Biochemist: What is the target?

Structural biologist: A pseudouridine synthase from Gammaproteobacteria, possibly just one domain of it. Such enzymes convert uridine in RNA to pseudouridine.

Biochemist: The target sequence is VYRIYDLVTYGNIIAGGTIDEPIKRHPVDRVKMAILPGGRDAVTHYNVKERFRDFTRVQAQLETGRTHQIRVHFSYIGHGLVGDQVYMNRVRFPAGASELLIETLRGFKRQALHAAK

The starting design, a 92-residue minibinder, is HFNLTPENVKYFLVIISSVLGLLGSLEELAEEIKKDPEEIAELLEENREEIIENLEDYDDDEIVRQVLEAVKAGEFDYKEFIQDILEVIENQ

The two are predicted to dock like this:
Amino acid sequence: VYRIYDLVTYGNIIAGGTIDEPIKRHPVDRVKMAILPGGRDAVTHYNVKERFRDFTRVQAQLETGRTHQIRVHFSYIGHGLVGDQVYMNRVRFPAGASELLIETLRGFKRQALHAAK
Amino acid sequence: HFNLTPENVKYFLVIISSVLGLLGSLEELAEEIKKDPEEIAELLEENREEIIENLEDYDDDEIVRQVLEAVKAGEFDYKEFIQDILEVIENQ
Repeated sequence: VYRIYDLVTYGNIIAGGTIDEPIKRHPVDRVKMAILPGGRDAVTHYNVKERFRDFTRVQAQLETGRTHQIRVHFSYIGHGLVGDQVYMNRVRFPAGASELLIETLRGFKRQALHAAK
Repeated sequence: HFNLTPENVKYFLVIISSVLGLLGSLEELAEEIKKDPEEIAELLEENREEIIENLEDYDDDEIVRQVLEAVKAGEFDYKEFIQDILEVIENQ
């Protein structure tokens, strides 16, 4: 049974795909997870639902439910989740972004809970 | 009864954030829990299998392992646990 999530990522994702990378507890930062050899199996499938200039709406289907799996996997492919302050190394808004756009994108951080059905 | 500390509460907040799909900081999660601790506990109970999977990712910690065994055994009081977490947070 797959868990399905509706997400917004930074950047443009051209096509759907599969992220099949093992996850384990981060060896240095105890409140983070990491993709490392010897981790537990973690598989995330995704489809592009809508593309914006600097963001992509994605539907993810998880085969596994590892801690922070979606966040770690999308950060790994360079398309971290909007609202993710832990795994986004480059939490930056596009140049010229209005205050209204920024406020709207910050509001998406609670969408993952709603989509956990 | 678990020996919750400010350090191991952070591990449990990570696990809870993962199960509930909350993307904000741990501080923001703590505020969400304070708003309706019973709802949070109910959501966790409804997602018992995901809780187990996430606890297993952190089971190198002794307290996490104790909680994991209690959840597996069906002997885990989610409401009491959430209140215990809040008490640690509020006494900081």

Where does it sit?

Structural biologist: On an arginine-rich surface made mostly of loops, including the target's Arg30 to Lys32 and Gly65 to His68. All structures and binding effects here are computed, not measured.

Biochemist: True or false: the binder swap E53D would boost affinity.

Structural biologist: False; predicted affinity stays about level. Glu53, in the binder's fourth helix, forms a salt bridge with the target's Arg3. The shorter Asp gives that up and only grazes the target's Arg40 and Gly65, so that bridge seems dispensable. The start remains the working design.

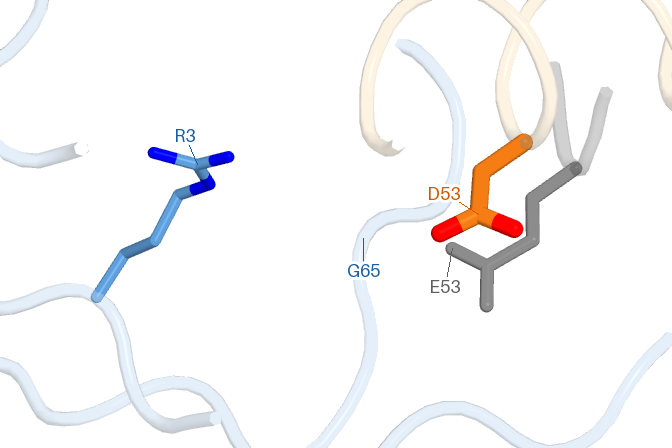
E53D near the target's Arg3 and Gly65, with the old side chain gray, the new one orange and target residues blue. Throughout, dashed lines are the polar contacts of just the one model drawn; only those that persist from model to model count as bonds in the text.

Biochemist: Would K35E be an affinity-maturing change?

Structural biologist: No, it sharply erodes predicted affinity, and the mutant finds no reliable placement. Lys35, in the second helix, has no lasting contact with the target, so the contacts don't explain this.

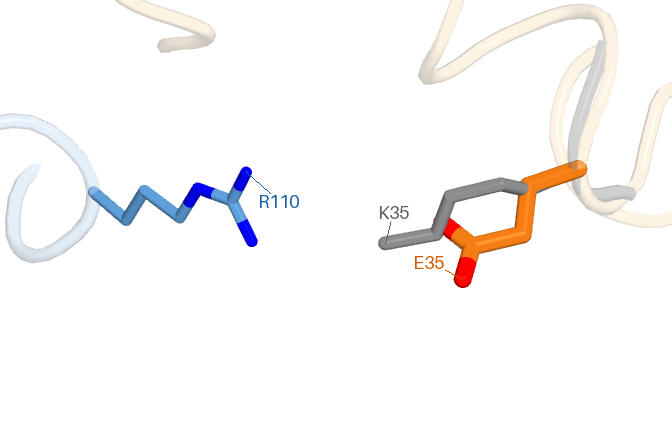
K35E laid onto the earlier pose, with the target's Arg110.

Biochemist: Would V14F with E50D be worth keeping?

Structural biologist: No, modelled binding declines steeply, with no credible pose. Val14, in the first helix, rests against the target's Val31 and His68, while Glu50, in the fourth, pairs with its Arg3. Phe may be too bulky or Asp too short; the mutant can't separate them.

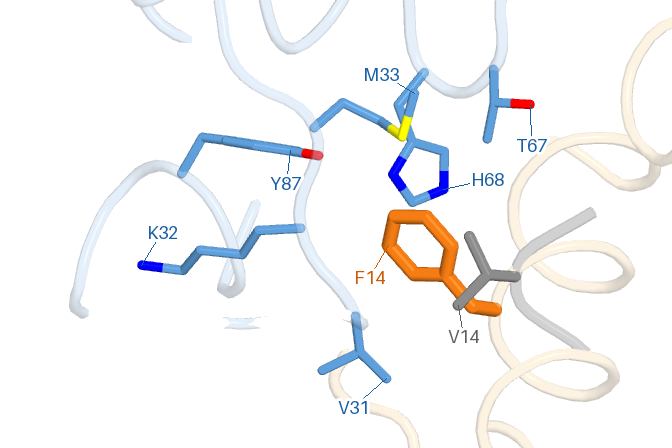
V14F among the target's Val31, Met33, Thr67 and His68.

Biochemist: With Y58L, would binding suffer?

Structural biologist: Yes, badly, in the prediction. Tyr58, in the fourth helix, lies against the target's Arg25 and Met33 and hydrogen-bonds to its Arg30 backbone. Leu has neither the flat ring nor the hydroxyl, which may be why no dependable pose emerges.

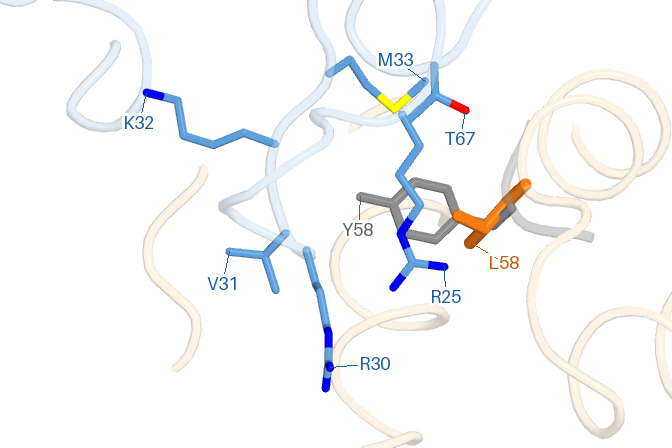
Y58L laid onto the earlier pose, with the target's Arg25, Arg30 and Met33.

Biochemist: Does S18N make the binder less sticky?

Structural biologist: Yes, it is predicted to be far less sticky, and its placement is uncertain. Ser18, in the first helix, nestles against the target's Thr67 and His68, hydrogen-bonding to the latter's backbone. A larger amide probably fits poorly so close to that loop.

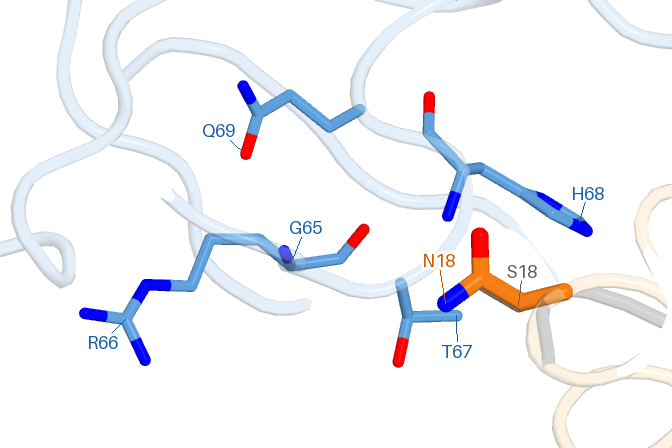
S18N beside the target's Thr67 and His68.

Biochemist: True or false: E50M with E53D would boost affinity.

Structural biologist: True, predicted affinity goes up. Met50 trades a salt bridge with the target's Arg3 for packing against Arg3 and Gly65, while Asp53 now pairs with the target's Arg40 and Arg66. The binder's Asn47 and Asn54 gain hydrogen bonds to Arg3 and the Gly65 backbone, respectively. Since E53D alone is neutral, I infer that Met50 helps, by itself or together with Asp53. This becomes the working design.

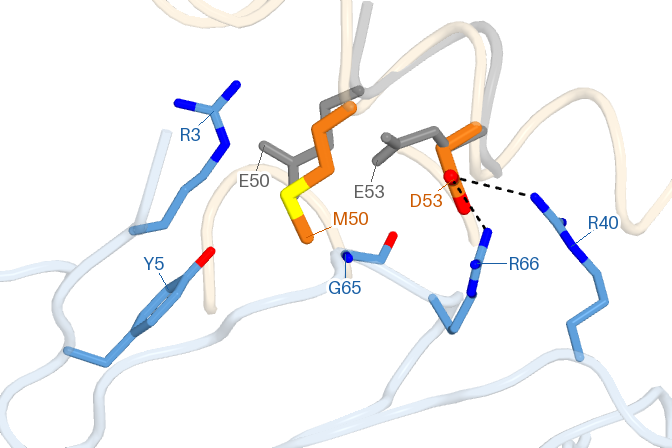
E50M and E53D with the target's Arg3, Arg40, Gly65 and Arg66.

Biochemist: Would L23A with D53I mature affinity?

Structural biologist: No, computed affinity falls drastically, leaving no convincing pose. Leu23, in the loop after the first helix, packs against the target's Arg71, Leu81 and Lys109. Ala offers much less surface, and Ile cannot replace Asp53's salt bridges. Either loss could be responsible.

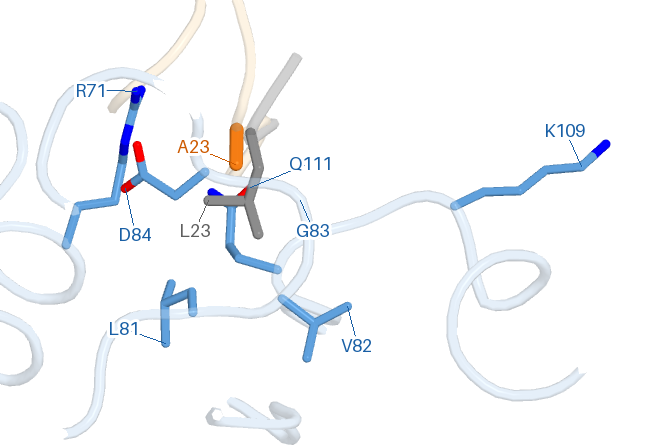
L23A near the target's Arg71, Leu81 and Lys109.

Biochemist: Is K10V worth adopting?

Structural biologist: No, predicted binding declines greatly. Lys10, in the first helix, only brushes the target's Val31. Val packs against its Arg30 instead, but the binder shifts, losing contacts that include Asp53's bridge to the target's Arg40. The new local contact apparently can't offset that disturbance.

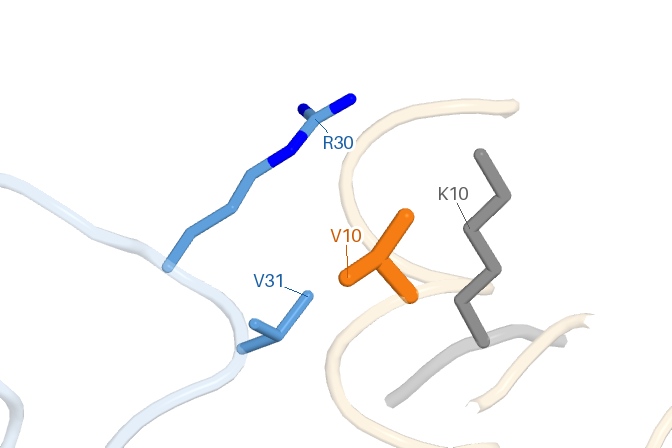
K10V beside the target's Arg30 and Val31.

Biochemist: Would binding suffer with D57S?

Structural biologist: Yes, it is expected to suffer severely, with no settled pose. Asp57, in the fourth helix, pairs with the target's Arg40, hydrogen-bonds to its Thr67 and touches its Met33. Ser is shorter and uncharged, and presumably cannot hold that network together.

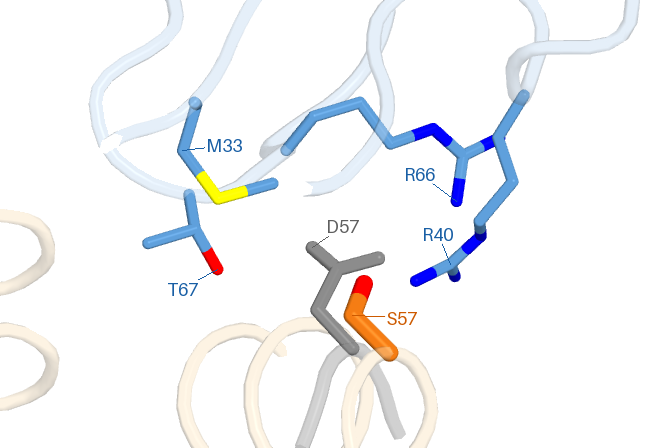
D57S laid onto the earlier pose, with the target's Met33, Arg40 and Thr67.

Biochemist: Do K10L and V14Q together make the binder less sticky?

Structural biologist: Yes, far less by prediction, and no trustworthy pose remains. Leu removes the charge from the lightly engaged position 10, while Gln puts a longer, polar group where Val14 meets the target's Val31 and His68. Neither swap can be blamed individually.

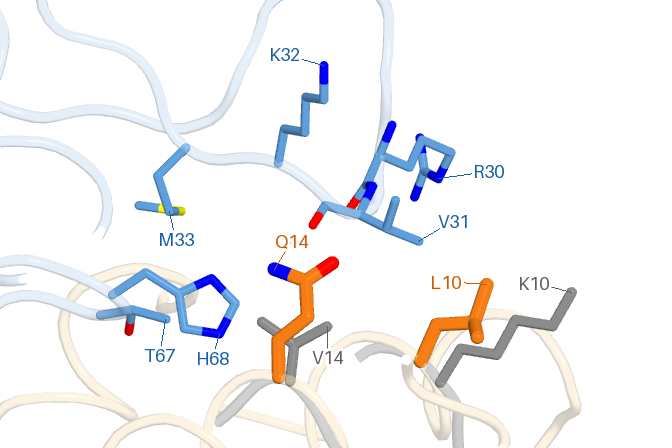
K10L and V14Q near the target's Arg30, Val31 and His68.

Biochemist: True or false: L23D with N54Y would boost affinity.

Structural biologist: False; modelled affinity plunges, and the placement is unreliable. Asp brings charge to Leu23's contact with the target's Leu81. Tyr puts a large ring where Asn54, in the fourth helix, hydrogen-bonds to the target's Gly65 backbone and Thr67. Either could plausibly do harm.

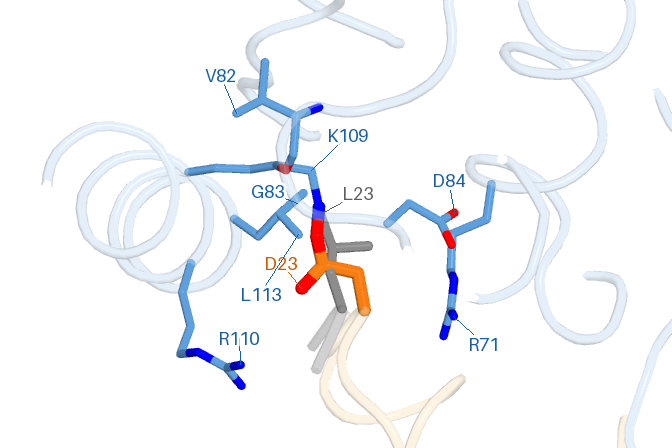
L23D near the target's Arg71, Gly83 and Lys109.

Biochemist: Would Y11M count as affinity maturation?

Structural biologist: No, it strongly erodes predicted affinity. Tyr11, in the first helix, hydrogen-bonds to the target's Arg30 and packs against Arg30 and Val31. Met merely skims its Arg25, and the binder's Val14 and Ser18 lose contacts with its His68. Despite gains elsewhere, the ring and hydroxyl seem needed to seat this helix.

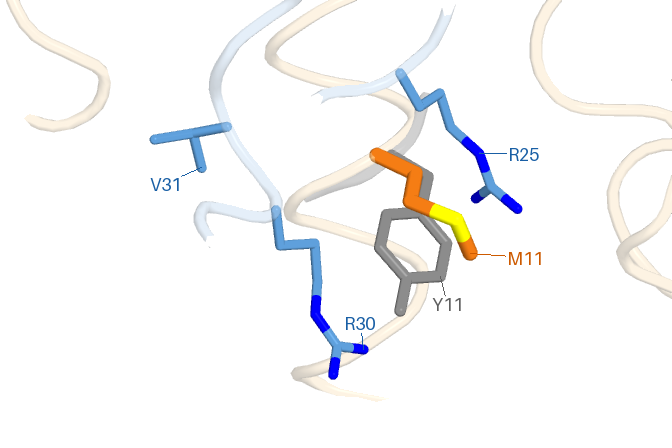
Y11M with the target's Arg25, Arg30 and Val31.

Biochemist: Would L22Y be worth keeping?

Structural biologist: Yes, predicted binding improves. Leu22, in the loop after the first helix, holds the target's Arg71 only through a backbone hydrogen bond. Tyr keeps that and adds packing against the target's Arg110, probably because an aromatic face suits arginine's flat, charged end. The binder's Tyr58 also gains packing on the target's Arg30, though Val14 leaves its His68. This is now the working design.

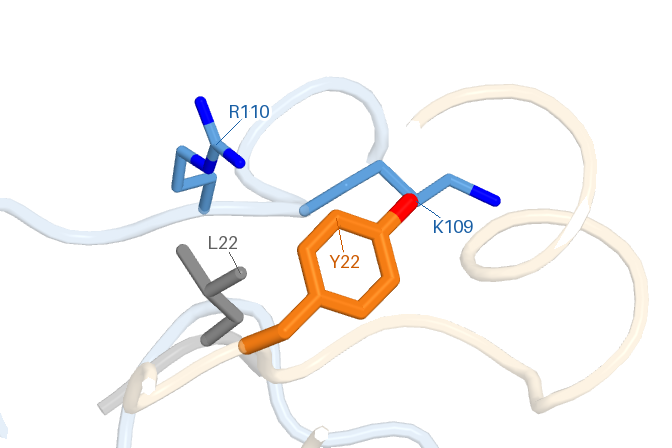
L22Y beside the target's Lys109 and Arg110.

Biochemist: If D53S were made, would binding suffer?

Structural biologist: Yes, modelled binding weakens. Ser keeps the backbone hydrogen bond to the target's Arg40 and adds one to its Gly65, but loses the salt bridges to Arg40 and Arg66. Negative charge appears valuable here.

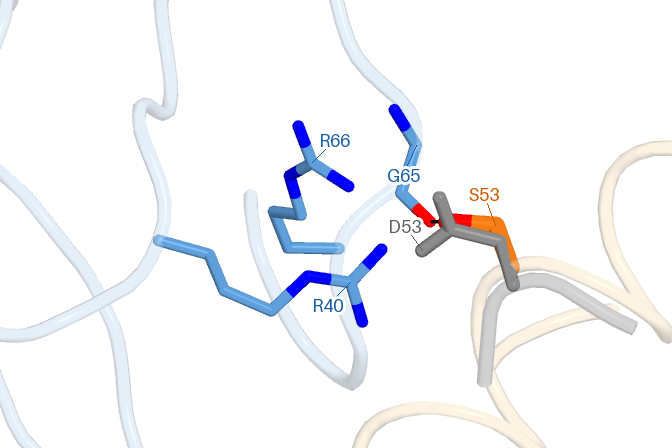
D53S with the target's Arg40, Gly65 and Arg66.

Biochemist: Is the L23Q mutant less sticky?

Structural biologist: Yes, that is the prediction. In the working design, Leu23 packs against the target's Arg71, Leu81 and Gly83, and their backbone neighbor Lys109 hydrogen-bonds to the Leu23 main chain. Gln retains only the Leu81 contact, suggesting that this spot prefers a hydrophobic side chain.

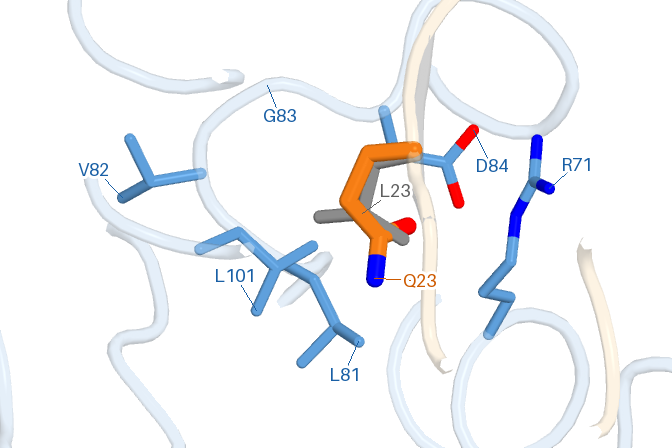
L23Q, with the old binder laid onto the new pose, near the target's Arg71, Leu81 and Gly83.

Biochemist: True or false: D57V would boost affinity.

Structural biologist: False; computed affinity drops steeply, without a believable pose. Val can make neither Asp57's salt bridge to the target's Arg40 nor its side-chain hydrogen bond to Thr67. With polar Ser also faring poorly, the carboxylate itself seems to matter.

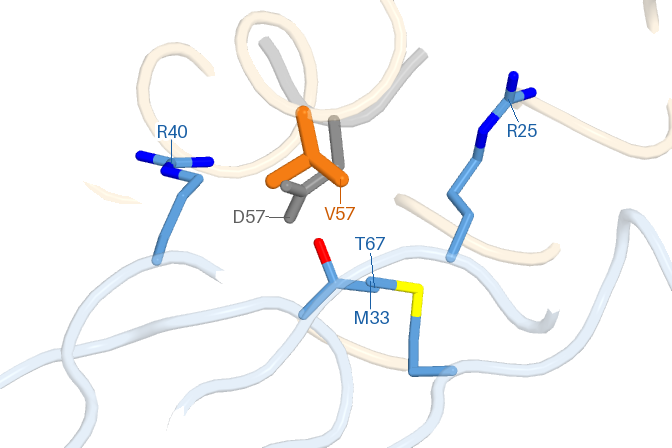
D57V laid onto the earlier pose, with the target's Arg25, Met33, Arg40 and Thr67.

Biochemist: Would S18Q be an affinity-maturing swap?

Structural biologist: No, predicted affinity erodes heavily. Gln preserves Ser18's contacts with the target's Thr67 and His68 and even adds a hydrogen bond to its Arg66 backbone, so the contacts don't explain the drop. Given the Asn result, crowding is a reasonable guess.

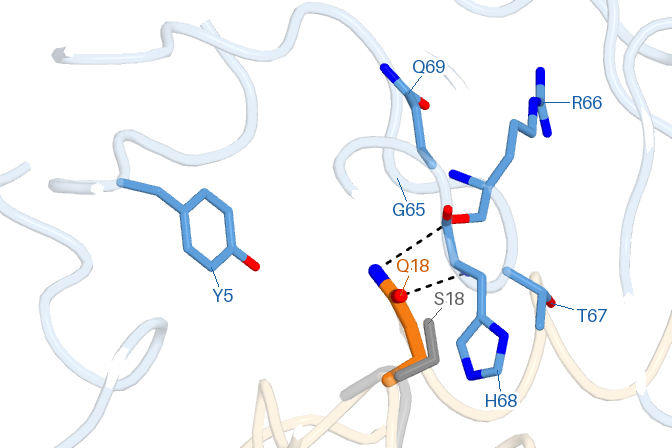
S18Q beside the target's Arg66, Thr67 and His68.

Biochemist: Which design is best overall?

Structural biologist: The one carrying L22Y, E50M and E53D. It is predicted to bind far better than the start, with a confidently modelled interface.

Its sequence is HFNLTPENVKYFLVIISSVLGYLGSLEELAEEIKKDPEEIAELLEENREMIIDNLEDYDDDEIVRQVLEAVKAGEFDYKEFIQDILEVIENQ

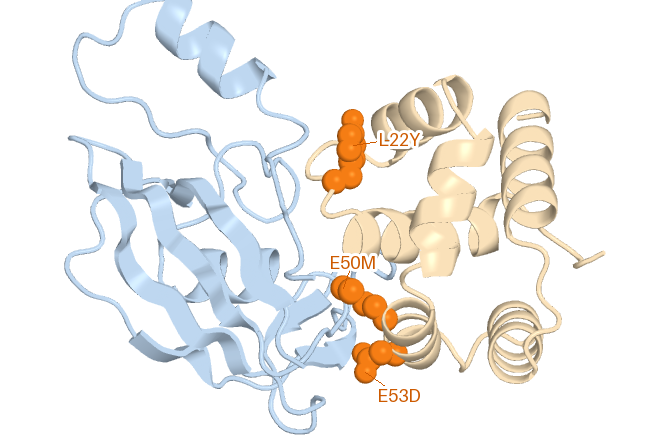
The final complex, with the target pale blue, the binder pale orange and side chains that differ from the start as orange spheres.

Biochemist: So what does this target want from a binder?

Structural biologist: The predictions favor meeting its arginines with both acids and rings. On the binder, Asp53 and Asp57 pair with the target's Arg40, with Asp53 also reaching Arg66. Tyr11 and Tyr58 lie against the target's Arg30, and Tyr22 against its Arg110. Hydrophobic Leu23 suits the patch around the target's Leu81, and little Ser18 suits its Thr67 and His68. Met50 is favored alongside Asp53. Val14 and Asn54 look worth retaining, though they change only in double mutants.

The predictions disfavor removing the acids at binder positions 53 and 57, replacing the rings at 11 and 58, enlarging Ser18 or making position 23 polar. They also urge caution at Lys10 and Lys35, where a swap can be costly even though the residue has little or no contact with the target.